# Redesigning a Minibinder Against a Lin0512 Family Protein, Swap by Swap

The target is a Lin0512 family protein.

Target sequence: MAMTRMIVEIGMGTDLTGADYTKAAIRALKDALWHNSLTVAIAAGQKPEDMHVKVLVGVPKPDLVNKDEVLAVLPYGTREIEVVEGGLEIMNDEGTNLTLIANAAAIVSLNLPEA

Starting minibinder, the first reference: DVEEEAIEMFKRMLRRDKVLREALDSGDYTIESVRLKYDDPDVSIYRLTMNYVDSKGDKERARMNIIVKN

Predicted complex (target, then binder):
Amino acid sequence: MAMTRMIVEIGMGTDLTGADYTKAAIRALKDALWHNSLTVAIAAGQKPEDMHVKVLVGVPKPDLVNKDEVLAVLPYGTREIEVVEGGLEIMNDEGTNLTLIANAAAIVSLNLPEA
Amino acid sequence: DVEEEAIEMFKRMLRRDKVLREALDSGDYTIESVRLKYDDPDVSIYRLTMNYVDSKGDKERARMNIIVKN
């Protein structure tokens, strides 16, 4: 058995107040998961609980992300999260608010028989 | 090409902002640098820097790390 057959999905998420890093990160993860549901294990003949999901989040200030709240998007399987510097903060035209953009990867692995 | 995907993702993220979207649409920008910061079998992280002109006519710089799939 080896950890193989990985699916990588990329997403982005926005918070228009610029203050809610966790919300932007959650939106980025949900965006990443939208196109390929967590049914990849069933397609490989396994259960969703057998998935290993690594979440990688990019935001300008990584320490402001509540990792537990982001991981709660994934209710099953083994999962881990890393938050790194990335994304963007942008001042609006009026100069009154920042827009926060987060970028995320969902990296799904399965423990599959070796060829 | 993964580098090209990083540039396109960067532009897609920047288009969420009106000023940056307008700069991209008008061509009032240049990509200053694209640097590979991290690479493994699953993902790459590129640091991109773009120079652009904002709505007031001032020269500005946008820079971020972008996560893309390999």

All structures and binding outcomes described here came from computational prediction, not from laboratory measurement.

## D42->N

D42 sat in a loop of the binder, where it lay against the target's I107. This swap replaced its acid with an amide of nearly the same size. The D42->N mutant was predicted to bind the target less avidly than the reference, so D42 stayed. The model did not settle on a trustworthy placement for N42, so there are no new contacts to read. A likely reason is that the amide gave up the charge without offering I107 any more hydrophobic surface.

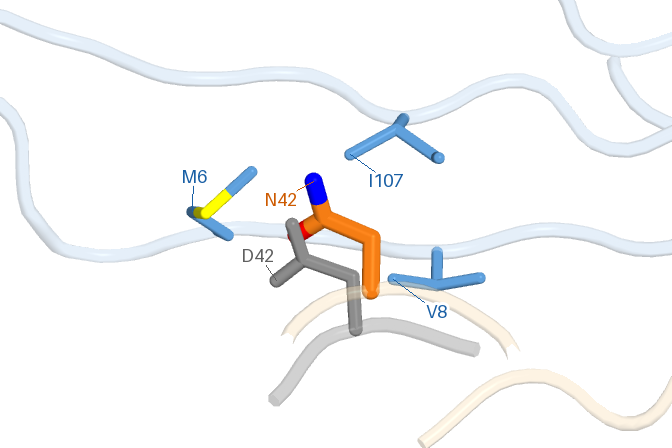
D42->N laid onto the earlier design's pose, with the old side chain in gray, the new one in orange and the target's M6, V8 and I107 in blue. Dashes in these pictures mark polar contacts in a single prediction; only those that persist from model to model count as bonds in the text.

## D42->Q

The same loop position was tried again, this time with a longer amide. D42 still had only the target's I107 as a partner. Consider D42->Q, which was predicted to worsen binding by a large margin; the reference was unchanged. Again the new side chain could not be placed reliably. Q is as uncharged and polar as N, so the extra length probably did nothing to make it a better neighbor for I107.

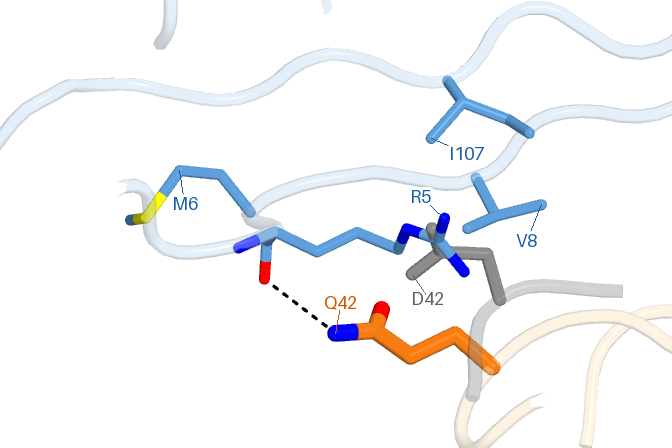
D42->Q, shown with the target's R5, M6, V8 and I107.

## I67->K

I67 sat on the binder's third strand. Its side chain nestled against the target's L56, V57 and N103, and its backbone hydrogen-bonded to N103. The swap put a long, positively charged side chain there. The verdict on this mutant was strongly destabilizing for binding, as predicted, and I67 was kept. No dependable pose emerged for K67. The plausible cause is the cost of pushing a charge in among hydrophobic residues such as L56 and V57.

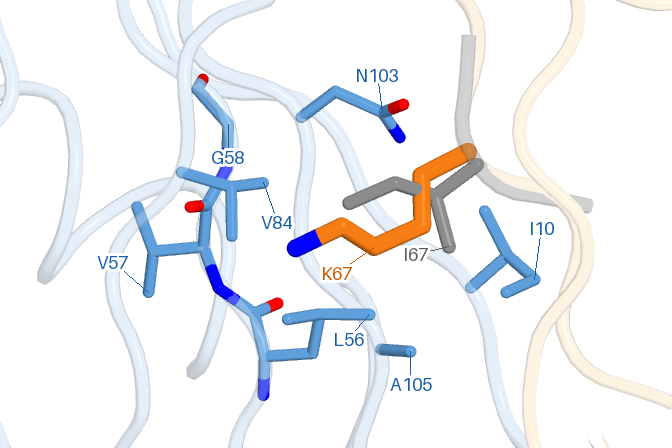
I67->K laid onto the earlier design's pose, with the target's I10, L56, V57, G58, V84, N103 and A105.

## I67->Y

Here the same I67, with the same partners (L56, V57 and N103 of the target), was exchanged for a large aromatic residue. Regarding the target, the I67->Y mutant was predicted to be a far worse binder than the reference, and it was dropped. Y67 had no reliable placement either. Y is much bulkier than I and carries a polar hydroxyl, so it may simply have been too big for the space I67 filled.

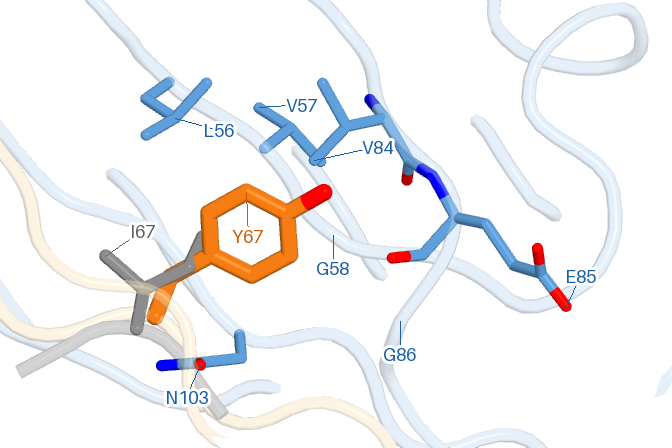
I67->Y laid onto the earlier design's pose, with the target's L56, V57, G58, V84, E85, G86 and N103.

## R16->F/N65->A

Two swaps came together. R16, on the binder's first helix, lay against the target's M12 and hydrogen-bonded to T14. N65, on the third strand, used its side chain to hydrogen-bond to the backbone of the target's E85, touched E85 and G86, and paired backbone to backbone with G87. The double mutant was likely to bind the target less avidly than the reference, according to the prediction, and neither swap was kept. The model was unsure of the new pose. Both swaps removed side chains able to hydrogen-bond, which may have hurt, but the pair cannot show which loss mattered.

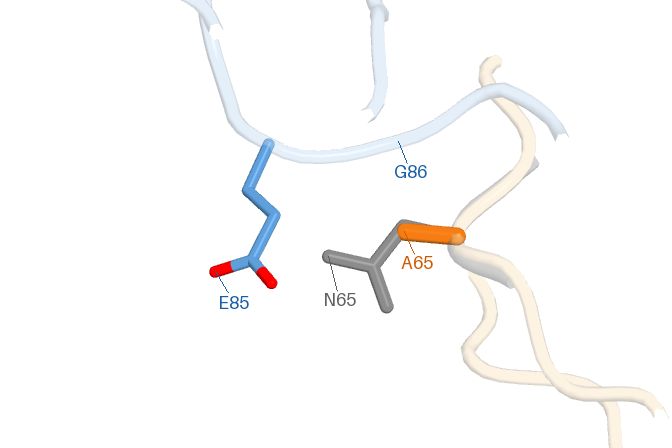
The N65->A swap, with the target's E85 and G86.

## E8->A/Y38->R

E8, on the first helix, made no lasting contact with the target, and neither did Y38, on the first strand. Consider E8->A/Y38->R, which was predicted to improve binding by a large margin. Both swaps were carried forward into a new reference. R38 formed a salt bridge with the target's E82, while A8 still touched nothing; elsewhere, the binder's M9 lost its contact with the target's I10. The opposite charges of R38 and E82 are the likeliest source of the gain, though E8->A was never tested alone.

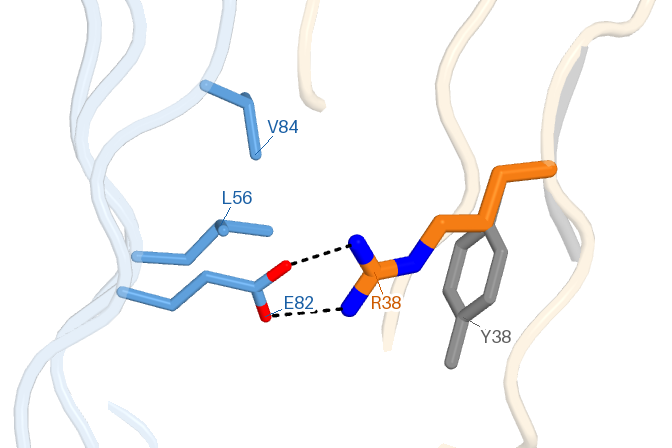
Y38->R, with the target's L56, E82 and V84.

## M13->I/S55->M

M13, on the first helix, was pressed against the target's M12, I101 and N103. S55, in a loop, only grazed the target's D93. The verdict on this double mutant was, by prediction, strongly destabilizing for binding, and the reference stood. The new side chains could not be placed with confidence. I is shorter than M and may have filled the space beside M12 and I101 less well, but the S55 swap cannot be ruled out as a contributor.

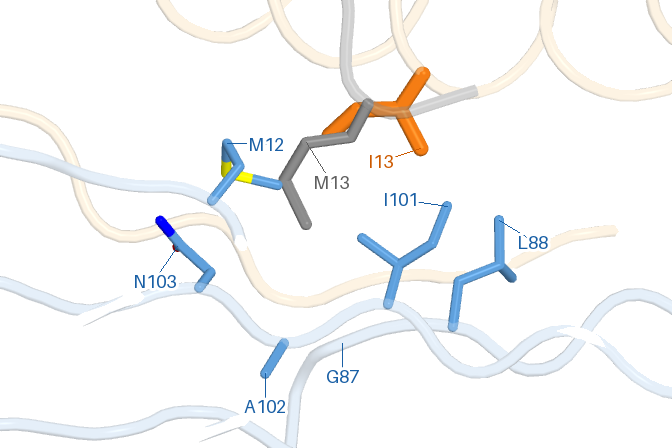
M13->I, with the target's M12, G87, L88, I101, A102 and N103.

## M13->Y/L20->F

M13 was swapped again, now for an aromatic residue, along with L20 on the second helix, which rested on the target's I90. Regarding the target, the double mutant was predicted to be a worse binder than the reference, and both swaps were discarded. Yet Y13 kept all of M13's contacts and added a hydrogen bond to N103, and F20 still met I90. M9 regained I10, while R12 lost the target's M12. These contacts do not explain the decline.

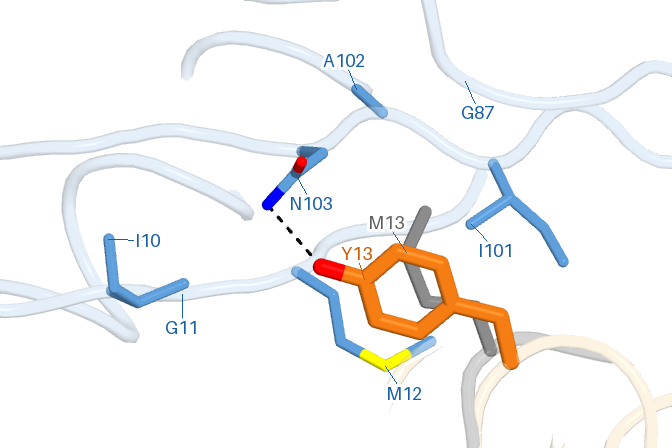
M13->Y, with the target's I10, G11, M12, G87, I101, A102 and N103.

## D17->E

D17, in a loop after the first helix, lay against the target's I90. The swap kept the negative charge and lengthened the side chain slightly. The D17->E mutant was likely to bind the target far less avidly than the reference, in the model's estimate, so D17 remained. E17 still touched I90. The binder's M9 reached I10, R38 reached L56 and D40 formed a salt bridge with K54, while R12 lost M12. With more contacts gained than lost, the result is not explained by the predicted interface.

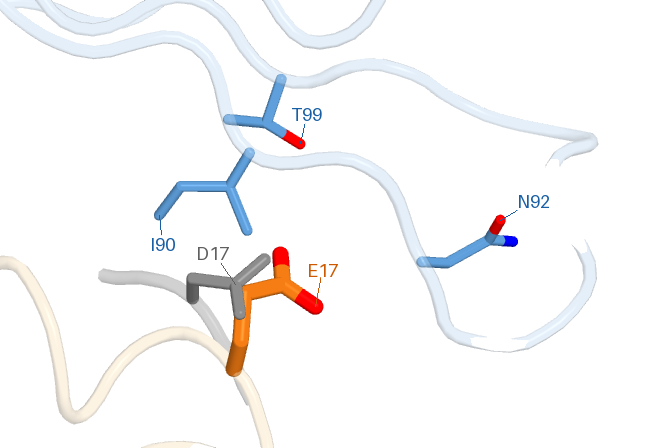
D17->E, with the target's I90, N92 and T99.

## D42->Y

By this stage D42 lay against the target's R5 and I107 and had a salt bridge with R5. The swap traded the acid for an aromatic ring. Consider D42->Y, which was predicted to improve binding; it became part of the new reference. Y42 now covered the target's M6, V8 and I107. On the binder's first helix, R12 and R16 formed salt bridges with D31 but left M12 and I101 respectively, and D17 exchanged I90 for a hydrogen bond to T99. The large hydrophobic surface of the ring probably more than repaid the lost charge pair with R5.

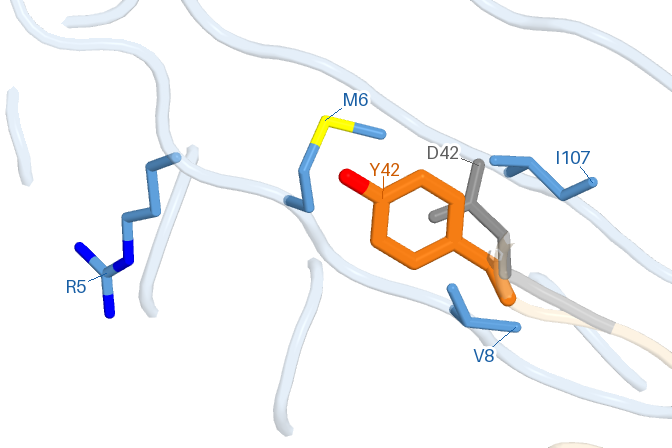
D42->Y, with the target's R5, M6, V8 and I107.

## D17->N/K69->Y

D17 now touched the target's T14, T99 and I101 and hydrogen-bonded to T99. K69, on the third strand, hydrogen-bonded through its side chain to the backbone of V8, lay along V8 and I10, and made a salt bridge with E9. The verdict on this pair was strongly destabilizing for binding, again by prediction, and neither swap was retained. The mutant's pose was too uncertain to interpret. Both swaps removed a charge, and losing K69's attraction to E9 may have contributed, but the two effects cannot be separated.

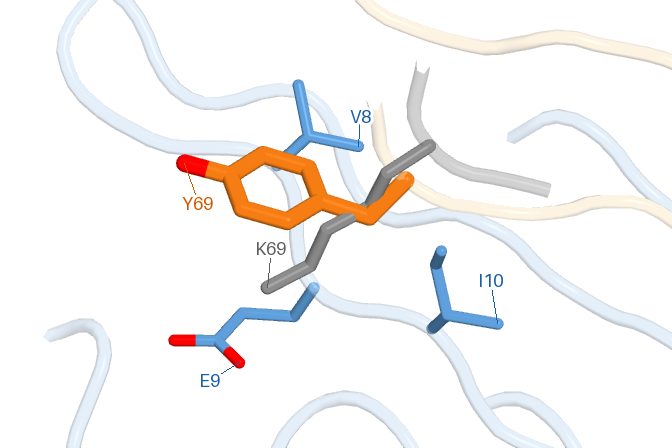
K69->Y, with the target's V8, E9 and I10.

## N65->D

N65 was revisited on its own. Its side chain hydrogen-bonded to the backbone of the target's E85, and its backbone paired with that of G87. Regarding the target, the N65->D mutant was predicted to be a worse binder than the reference, and N65 was kept. D65 placed a negative charge close to E85, which is also negative, and that repulsion is the likely reason. Contacts also shifted elsewhere: R12 and R16 lost their salt bridges with D31, R16 picked up T14 and I101, and D17 went from T99 back to I90.

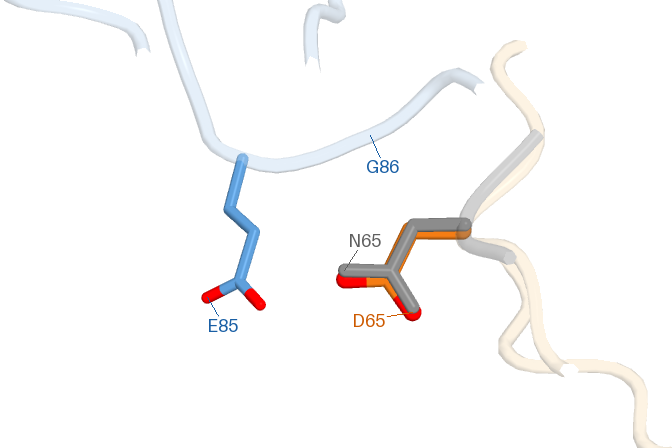
N65->D, with the target's E85 and G86.

## I66->V

I66, on the third strand, did no more than brush the target's N103. The swap trimmed it by one carbon. The I66->V mutant was likely to bind the target more avidly than the reference, by the model's reckoning, and V66 was carried forward. V66 brushed N103 just as I66 had. R12 gained M12 and R16 gained T14, including a hydrogen bond, while R16 lost its salt bridge with D31 and D17 lost T99. Nothing at position 66 itself accounts for the improvement.

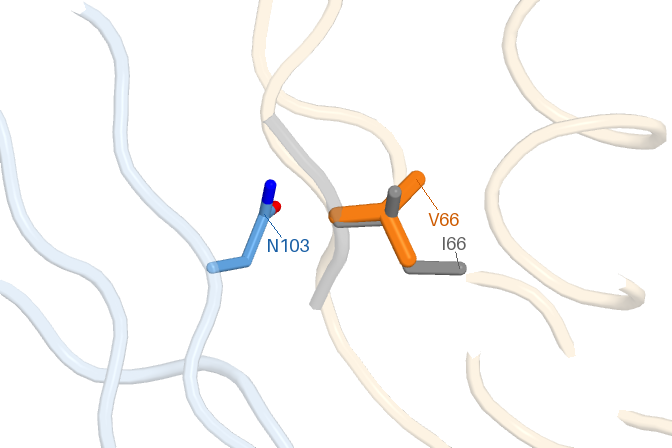
I66->V, with the target's N103.

## M9->N/V68->I

M9, on the first helix, lay against the target's I10. V68, on the third strand, only skimmed the same residue. Consider M9->N/V68->I, which was predicted to worsen binding by a large margin; the reference was left alone. N9 lost contact with the target, and I68 still just skimmed I10. L20 gained I90 and N65 touched E85 and G86, but R12 lost its salt bridge with D31 and I67 lost V57. Replacing a hydrophobic side chain with a polar one beside I10 is a reasonable suspect, though V68->I came along with it.

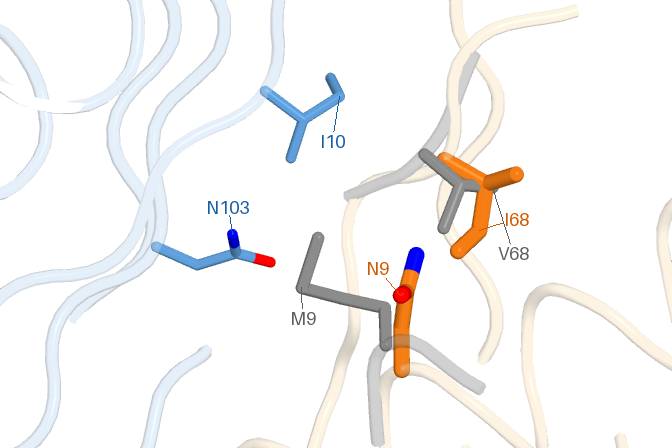
M9->N/V68->I, with the target's I10 and N103.

## V53->I/R63->S

V53, on the second strand, had no lasting contact with the target, and R63, on the third, merely brushed L88. The verdict on this double mutant was neutral for binding, as predicted, and the swaps were not carried forward. I53 remained out of contact and S63 still brushed L88. Neither position seems to bear much of the interface, which would fit the flat result.

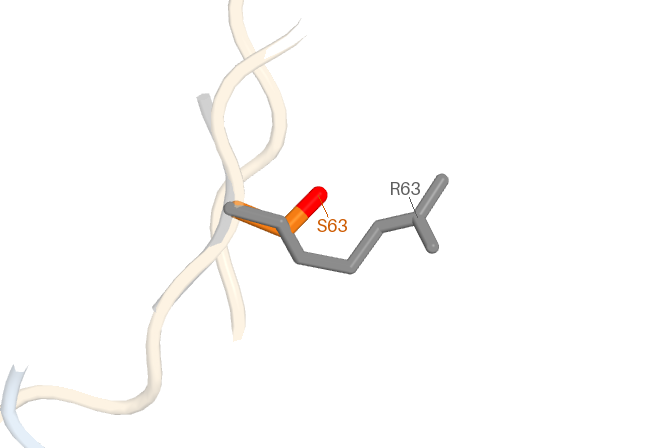
R63->S, with no target residue close enough to be drawn.

## Y42->W

Y42 covered the target's M6, V8 and I107, and the swap offered a larger aromatic in its place. Regarding the target, the Y42->W mutant was predicted to be about as good a binder as the reference, and Y42 was retained. W42 met the same three residues. L20 gained I90, and R12 lost its salt bridge with D31. Either aromatic apparently suits this hydrophobic patch.

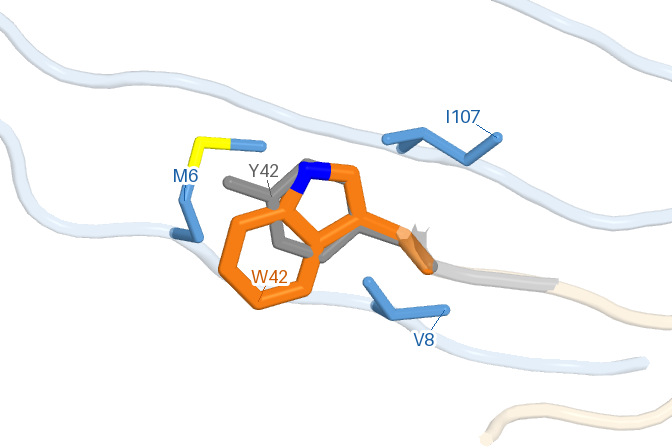
Y42->W, with the target's M6, V8 and I107.

## The final design

The overall best was the reference carrying E8->A, Y38->R, D42->Y and I66->V, predicted to bind far better than the starting design.

Final sequence: DVEEEAIAMFKRMLRRDKVLREALDSGDYTIESVRLKRDDPYVSIYRLTMNYVDSKGDKERARMNVIVKN

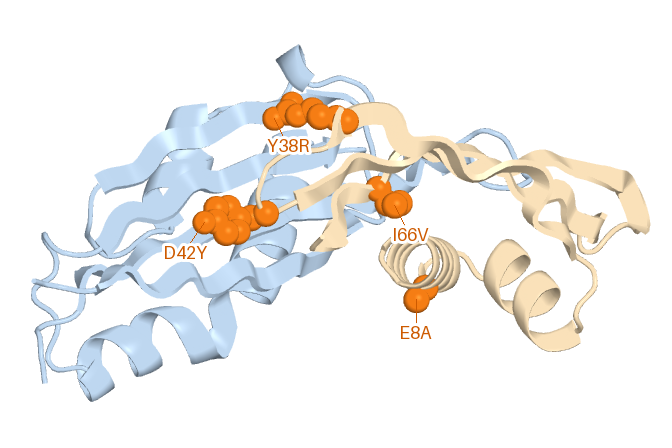
The whole final complex, with the target in pale blue, the binder in pale orange and the side chains that differ from the start as orange spheres.

## What this target wants from a binder

The predictions favor a binder whose third strand and first helix carry most of the interface. On the strand, position 67 called for a medium-sized hydrophobic residue against the target's L56 and V57: both a charged and a bulky aromatic replacement were predicted to be far worse. Position 65 favored N, whose side chain can hydrogen-bond to the backbone of E85; an acid there is best avoided, because E85 is itself negative. K69 reached V8 and I10, but it was only tested alongside a D17 swap, so its importance is less certain.

On the helix, M9 and M13 supplied hydrophobic contact with I10, M12 and I101. Every swap at these positions was predicted to hurt, but always with a partner swap. D17 looked sensitive too: even the one-carbon extension to E was costly, for reasons the contacts do not reveal.

At position 42, an aromatic was favored over the original acid, and the acid over either amide, which suits the hydrophobic surface of M6, V8 and I107. At position 38, a positive charge facing E82 is the probable source of the largest predicted gain, with the caveat that E8->A came with it. Finally, I66->V is a reminder that a residue barely in contact can still shift the prediction, even when the interface does not show why.